Residue replacements in a nanobody designed against TrbA

Target, the bacterial conjugal transfer protein TrbA: MIHEALRLIRVFHDLKQVELAEKLGVSKSHISEIEKGNKSPSLDLIQRYATEFKIPVSSIMFFAEELPNAKSGDKIRSKIAGKVIDILRFVERKADAEDAA

Starting nanobody (both chains are numbered sequentially, without an antibody scheme): QVQLVESGGGLVQAGGSLRLSCAASGSILSRNIVGWYRQAPGKQRELVAAITIKGFAVYADSVKGRFTLSRDNAKNTVYLQMNSLKPEDTAVYYCNVIGSTQYWGQGTQVTVSS

This is the structural model for those sequences.
Amino acid sequence: MIHEALRLIRVFHDLKQVELAEKLGVSKSHISEIEKGNKSPSLDLIQRYATEFKIPVSSIMFFAEELPNAKSGDKIRSKIAGKVIDILRFVERKADAEDAA
Amino acid sequence: QVQLVESGGGLVQAGGSLRLSCAASGSILSRNIVGWYRQAPGKQRELVAAITIKGFAVYADSVKGRFTLSRDNAKNTVYLQMNSLKPEDTAVYYCNVIGSTQYWGQGTQVTVSS
């Protein structure tokens, strides 16, 4: 489910695949293949997501594991994923604010 | 109280295989996302593989296709199967809960000769 987690992280940050590819220093086609599930993301790529979105690698992997089964194909799954991403992003923003002082 | 113990390292010829084990007393490994790291002399420790609680694993490009990470939650143990070993894989290997700074063990030396 890692491919769906990475797609949802992009979508909830309002980024097109080409914009994400540019930020991560990879090709748009690479992002597309990963999000389709045609290629497995490397740990190196997941670390780039972690740096860009300030979400720890462990949190990305946890999110991927806790997503509903993709075979279920359900709008409820998308809403649950959105709430998890919002929580992860909220925690990261609070940590950054404390560091800025 | 909680200690991670790495084992299974040794000297092997290039192309050979080793199986590393990571064990702990208690449930620290079975309840967390676990990573294997390696550190060659003069280099930074790098994460090479990670596995979720339910067994989904990801790998660094340098080891993908050669290393396989697995876990046995009943035994609170994580395994790294290393195949097609190369001299570049020579390092001390460590396991830990990803994001933790406090459970580092002694590591296990892997030396791959040409």

All structures and effects described here are predictions from a structural model, plausible but untested by experiment.

The first candidate, I98S in CDR3, is predicted to weaken binding. In the starting design, which serves as the incumbent, binder I98 rests against target S58. Serine removes most of that nonpolar surface, a possible cause, although the model cannot place the altered nanobody reliably.

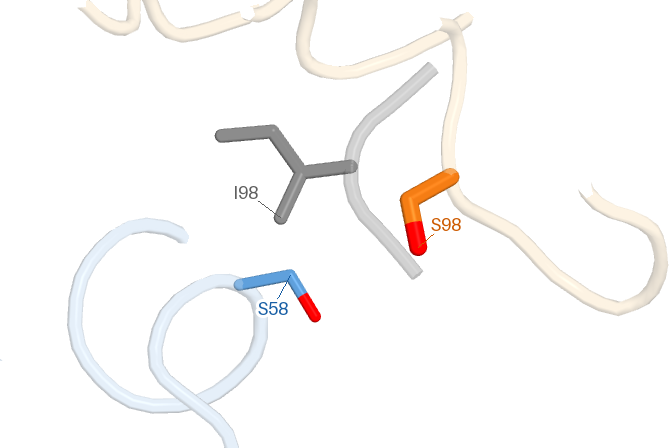
I98S is overlaid on the incumbent's pose near target S58, with the old side chain gray, the new one orange and the target residue blue. Here and below, any dashes link polar atoms that lie close in one sampled model; a bond that most other predictions lack is treated as absent in the text.

T52S/I53N/K54R, in CDR2, is disfavored by the calculation. In the incumbent this stretch holds target E65 through hydrogen bonds from T52 and the backbone of I53 and K54, while T52 also touches target M61. The replacements may disturb this arrangement, but their contacts are uncertain and their effects cannot be separated here.

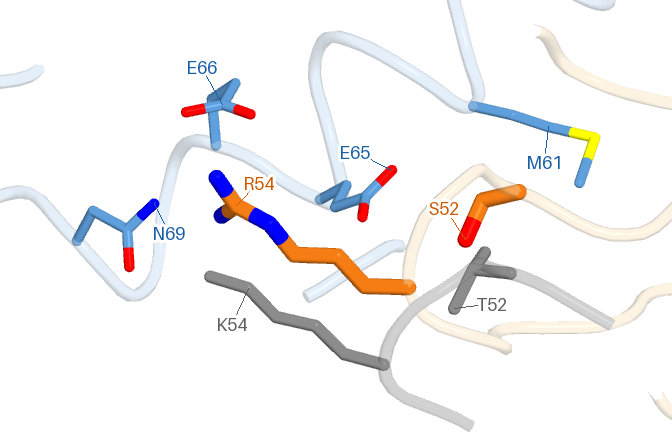
T52S and K54R are shown with target M61, E65, E66 and N69.

The calculation disfavors the CDR2 candidate T52K/V58Y/Y59W. Binder V58 ordinarily fits against the nonpolar target residues L43, I46 and M61, T52 meets target M61 and E65, and Y59 forms a main-chain hydrogen bond with target L43. Each new side chain is larger, so crowding is plausible, though no dependable pose emerges to show it.

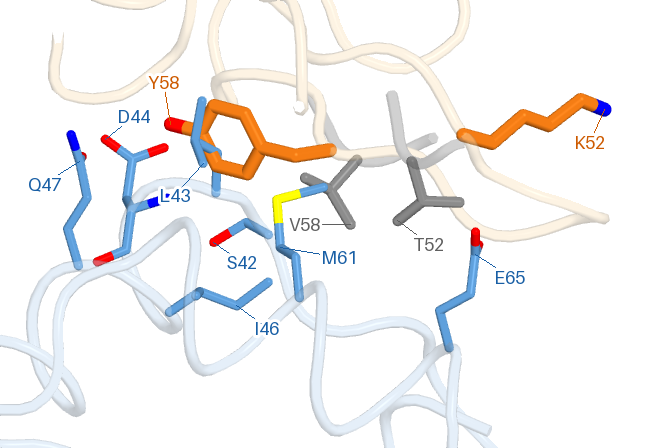
T52K and V58Y are superimposed on the incumbent's pose beside target S42, L43, D44, I46, Q47, M61 and E65.

A50L/I53T/F56R, also in CDR2, is predicted to be harmful. It enlarges the alanine lying against target M61, changes a residue whose backbone bonds to target E65, and puts a charge where phenylalanine meets target I2. Bulk or charge could suit the nonpolar surface poorly, but the binding mode is unresolved and no replacement is isolated.

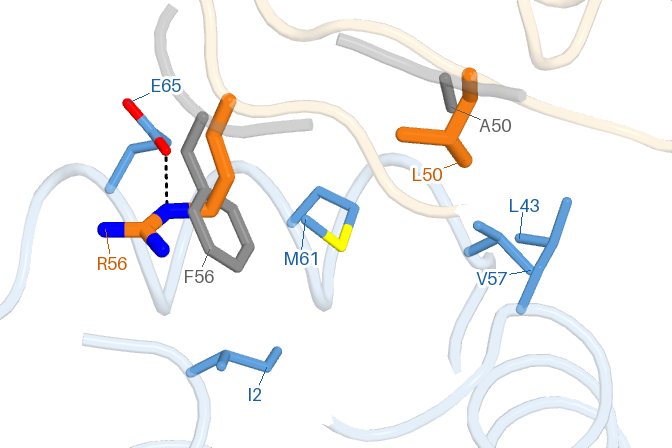
A50L and F56R appear with target I2, L43, V57, M61 and E65.

For the CDR2 replacements I51W/T52N/I53V, the prediction is weaker binding. Binder I51 only grazes target M61, whereas T52 and the I53 backbone hydrogen-bond to target E65. Asparagine remains polar but lacks the shape and methyl group of threonine. That difference or the bulky tryptophan could matter, but the new contacts cannot be assigned.

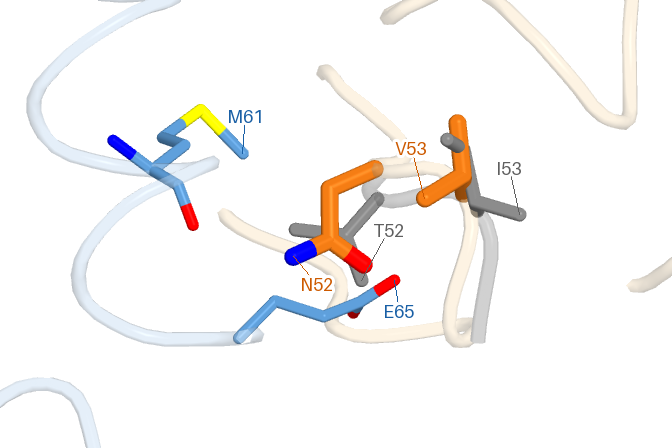
T52N and I53V are laid over the incumbent's pose next to target M61 and E65.

I51R on its own is disfavored. The marginal contact between this CDR2 isoleucine and target M61 hardly explains the result, and the candidate's placement is uncertain. This isoleucine usually faces the core of a nanobody, so a charged replacement may unsettle the support beneath the loop.

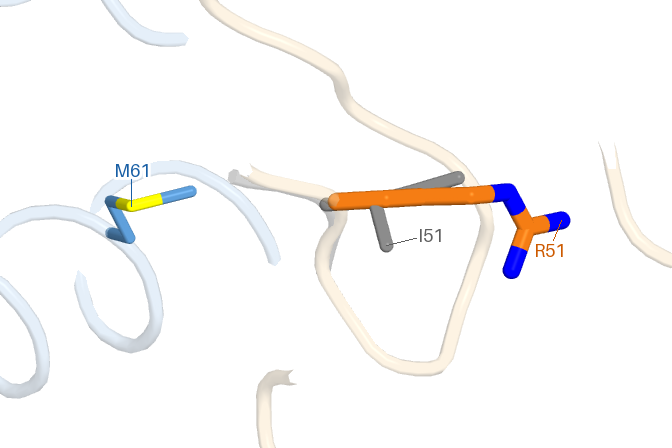
I51R is shown with target M61.

In CDR1, I33W is predicted to be harmful. Binder I33 nestles among S58, M61 and F62 on one face of a target helix. The large, rigid ring of tryptophan probably fits this space less well than a compact branched chain, although the model settles on no convincing complex.

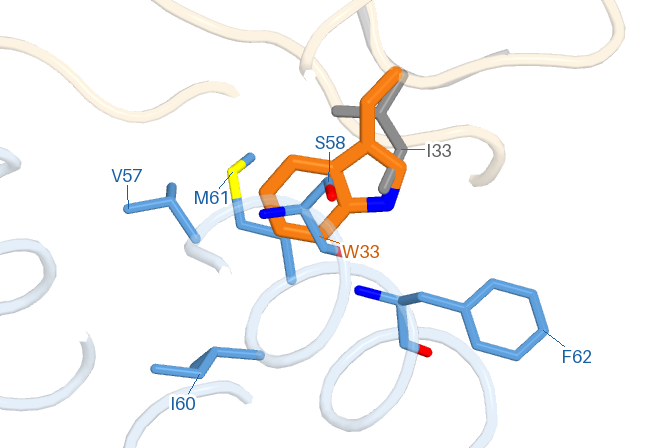
I33W is overlaid on the incumbent's pose among target V57, S58, I60, M61 and F62.

Weaker binding is predicted for K54N in CDR2. The incumbent's lysine lies along target E65 and hydrogen-bonds to it through the backbone. Asparagine gives up length and a positive charge near that acid, but could in principle keep the backbone bond. Without a trustworthy pose, the cause remains open.

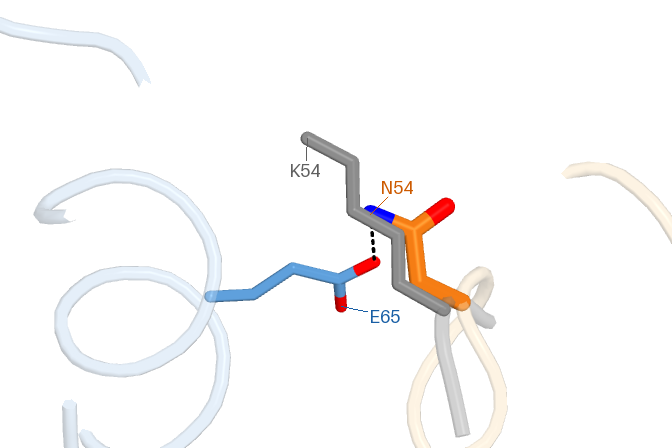
K54N appears beside target E65.

K54R, now tested alone, is disfavored by the calculation. Arginine preserves the positive charge, so charge complementarity with target E65 is evidently not enough to reproduce the lysine's behavior. The arginine's contacts cannot be established, and the result has no clear structural explanation.

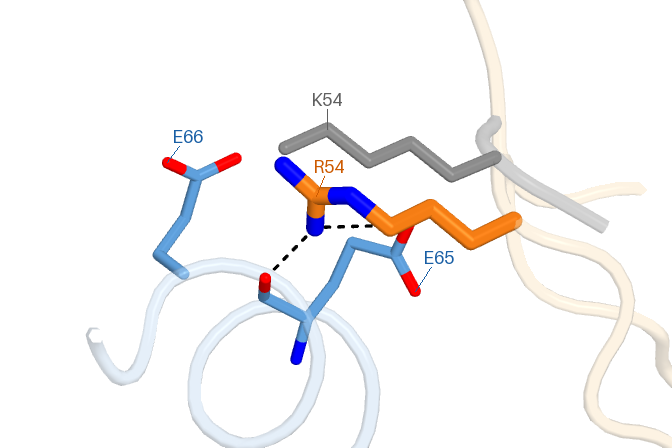
K54R is drawn with target E65 and E66.

The CDR2 replacement A50W is predicted to weaken binding. The methyl group of binder A50 already reaches target M61, which suggests too little room for tryptophan, though the candidate is not placed firmly enough to confirm a clash. The starting design remains the incumbent.

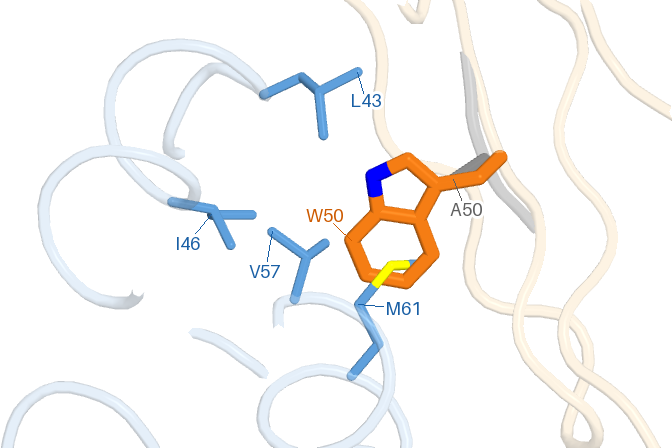
A50W is superimposed on the incumbent's pose with target L43, I46, V57 and M61.

The CDR3 replacement G99D is strongly favored by the calculation. Glycine makes no persistent contact, whereas aspartate hydrogen-bonds to the backbone of target V57 and S58, and also bonds to and rests against the S58 side chain. These residues begin a helix just after target P56. A carboxylate suits such a site, where backbone NH groups are exposed and carry partial positive charge, so helix capping probably accounts for the gain. This candidate becomes the incumbent.

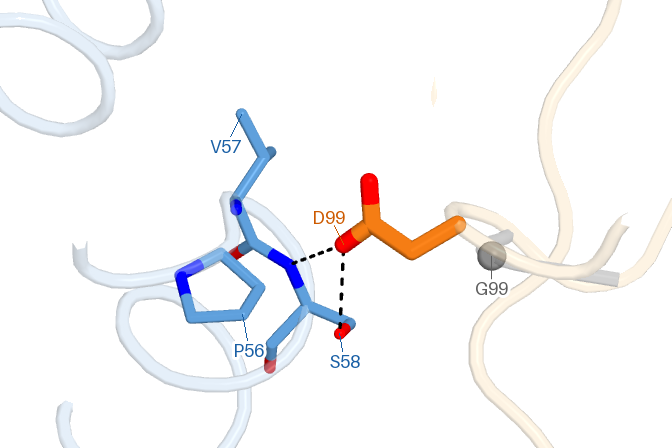
G99D is shown with target P56, V57 and S58.

T52I, in CDR2, is predicted to be very harmful. Threonine combines close contact with target M61 and E65 with a hydrogen bond to the latter. Isoleucine is similarly branched, but is larger and has no hydroxyl. The candidate has no well-defined pose, so the inference that this site needs a small polar group of particular shape is tentative.

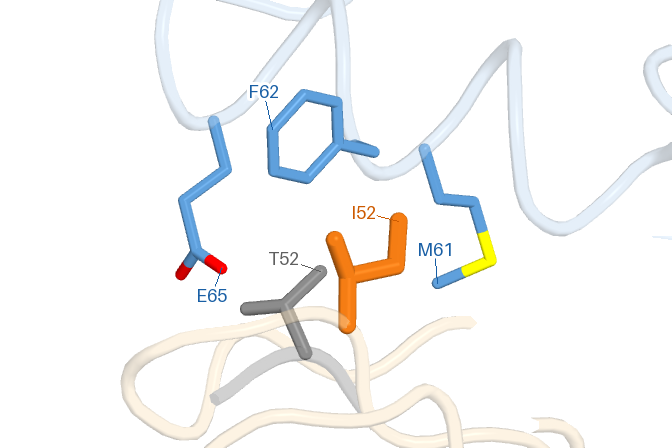
T52I is laid over the incumbent's pose near target M61, F62 and E65.

Q102K, in CDR3, is predicted to be harmless but brings no clear gain. Neither glutamine nor lysine engages the target consistently, which probably leaves the added charge with little to act on. The incumbent keeps Q102.

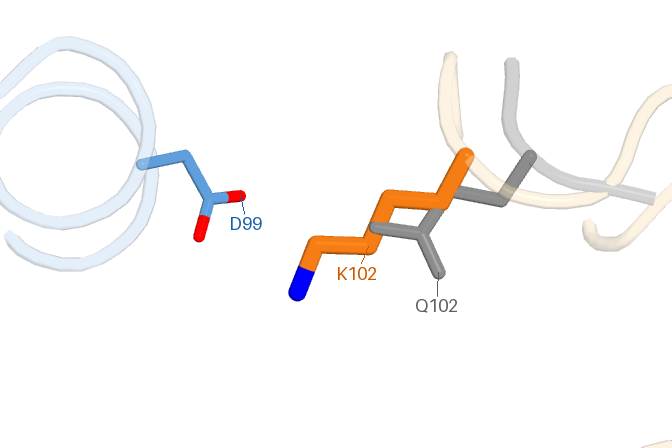
Binder replacement Q102K is drawn with the target's own D99.

The calculation favors I98L in CDR3. With binder D99 present, both isoleucine and leucine lie against target V57 and S58, so the contact partners do not explain the gain. Leucine has the same size but branches farther from the backbone, which may allow a more comfortable fit beside the aspartate. The incumbent now carries I98L/G99D.

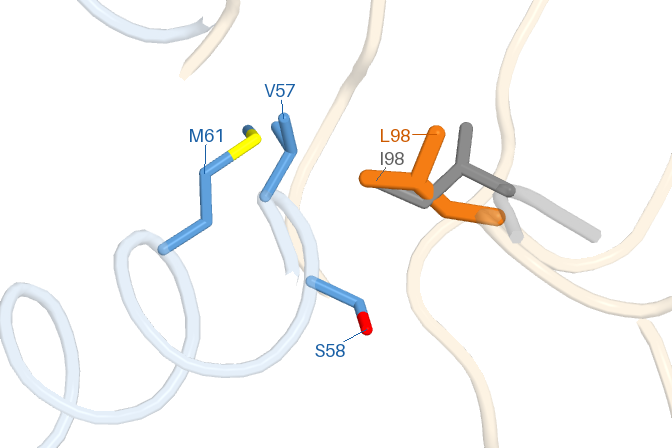
I98L appears with target V57, S58 and M61.

At the same position, L98F is predicted to weaken binding greatly. Phenylalanine still reaches target V57 and S58, but neighboring binder D99 loses both its close fit against target S58 and its hydrogen bond to that residue's backbone. The ring probably displaces the aspartate. Taken with the serine result, this points to a medium-sized aliphatic side chain at position 98.

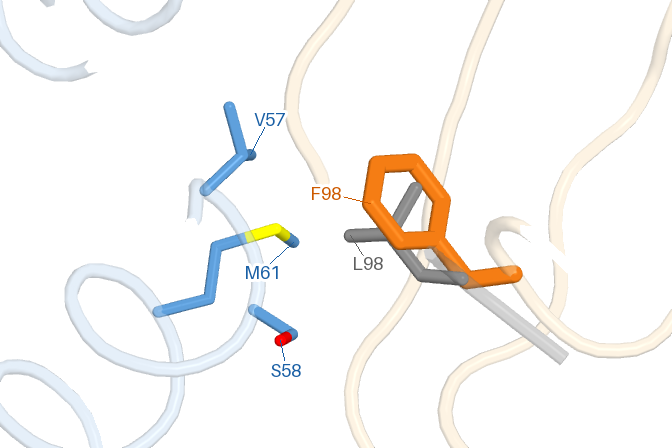
L98F is shown beside target V57, S58 and M61.

A50V, in CDR2, leaves predicted binding essentially unchanged. The contact at this position shifts from target M61 to target L43, while binder F56 gains contact with M61. These changes may offset one another, and the site seems to accept a modest enlargement far short of tryptophan. The incumbent retains alanine.

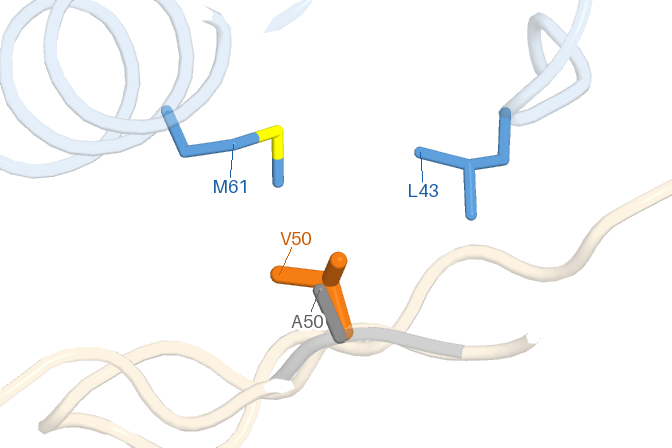
A50V is shown with target L43 and M61, with the earlier binder laid onto the new pose.

R31K/K54G/Q102K, spread over the three CDRs, is neither favored nor disfavored. Binder positions 31 and 102 make no lasting contact before or after. G54 keeps the backbone hydrogen bond to target E65, although the lysine's packing and the bond from the binder I53 backbone disappear. Lysine thus appears dispensable in this combination, unlike in the single replacements made on the starting design. The candidate is not carried forward.

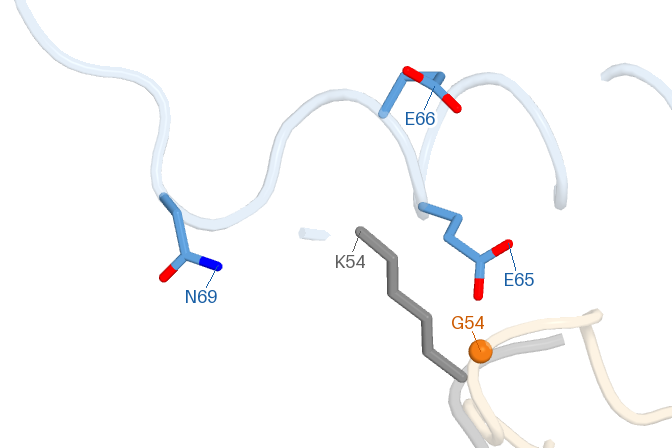
K54G is drawn with target E65, E66 and N69.

F56M/Y59F/T101S, in CDR2 and CDR3, is predicted to be helpful. Where binder F56 touches target I2, methionine instead settles against target M61 and A64. F59 preserves the main-chain hydrogen bond with target L43, and position 101 has no stable contact in either form. A flexible nonpolar chain adapting to the helix surface is a reasonable explanation, but no candidate isolates it. All three replacements enter the incumbent.

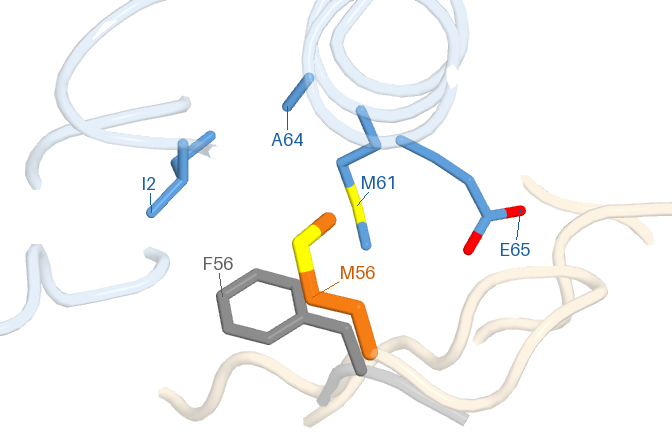
F56M appears with target I2, M61, A64 and E65.

The CDR2 candidate K54E/G55A/V58K is strongly disfavored. Binder E54 keeps its contacts with target E65 but brings a like charge close to it, and A55 loses the glycine's faint contact with the same residue. Binder K58 gains hydrogen bonds to target S40 and the P41 backbone, yet lies across nonpolar target I2, L43, I46 and M61. Charge repulsion, partial burial of lysine or loss of glycine's flexibility could each outweigh the new bonds. The incumbent stands.

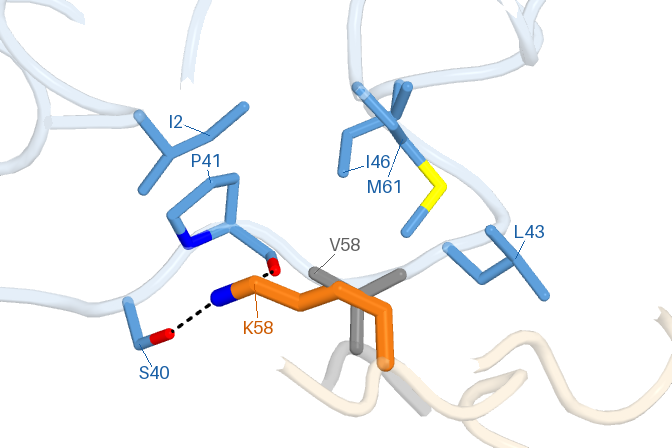
V58K is shown among target I2, S40, P41, L43, I46 and M61.

The best design overall carries F56M/Y59F/I98L/G99D/T101S, has a confidently modelled interface and is strongly favored over the starting nanobody. Its sequence is: QVQLVESGGGLVQAGGSLRLSCAASGSILSRNIVGWYRQAPGKQRELVAAITIKGMAVFADSVKGRFTLSRDNAKNTVYLQMNSLKPEDTAVYYCNVLDSSQYWGQGTQVTVSS

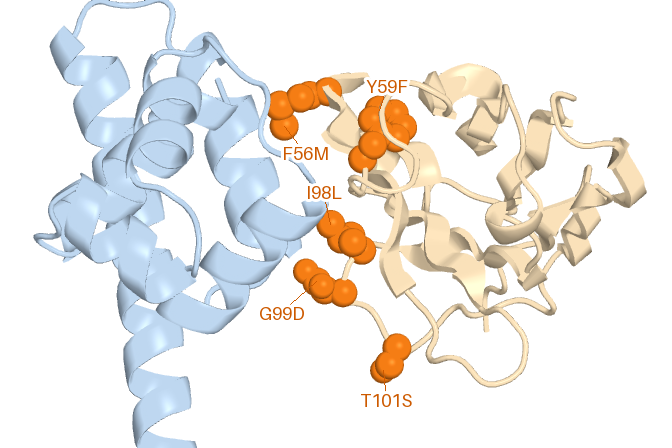
The whole final complex shows the target in pale blue and the binder in pale orange, with side chains that differ from the start as orange spheres.

The predictions favor a binder that covers the nonpolar surface around target L43, I46, M61 and F62 and anchors itself with hydrogen bonds nearby. The clearest gain comes from aspartate at binder position 99, facing the helix start at target V57 and S58, with leucine preferred beside it at 98. Compact binder residues I33, A50 and V58 cover the nonpolar patch together with framework L47. Valine is tolerated at 50, and methionine at 56 is favored in the company of F59 and S101.

Target E65 is best served by threonine at binder position 52 and the backbone of positions 53 and 54. Elsewhere, the binder's main chain at 59 pairs with target L43, while framework D61 and K64, neither of which is varied, hydrogen-bond to target S42 and D44 and to target S40, respectively. The calculation argues against large aromatic residues at binder positions 33, 50 and 98, serine at 98, arginine at 51, isoleucine at 52, and asparagine or arginine at 54. On evidence from combined replacements only, it also discourages an acid next to target E65 and a bulky or charged residue at binder position 58.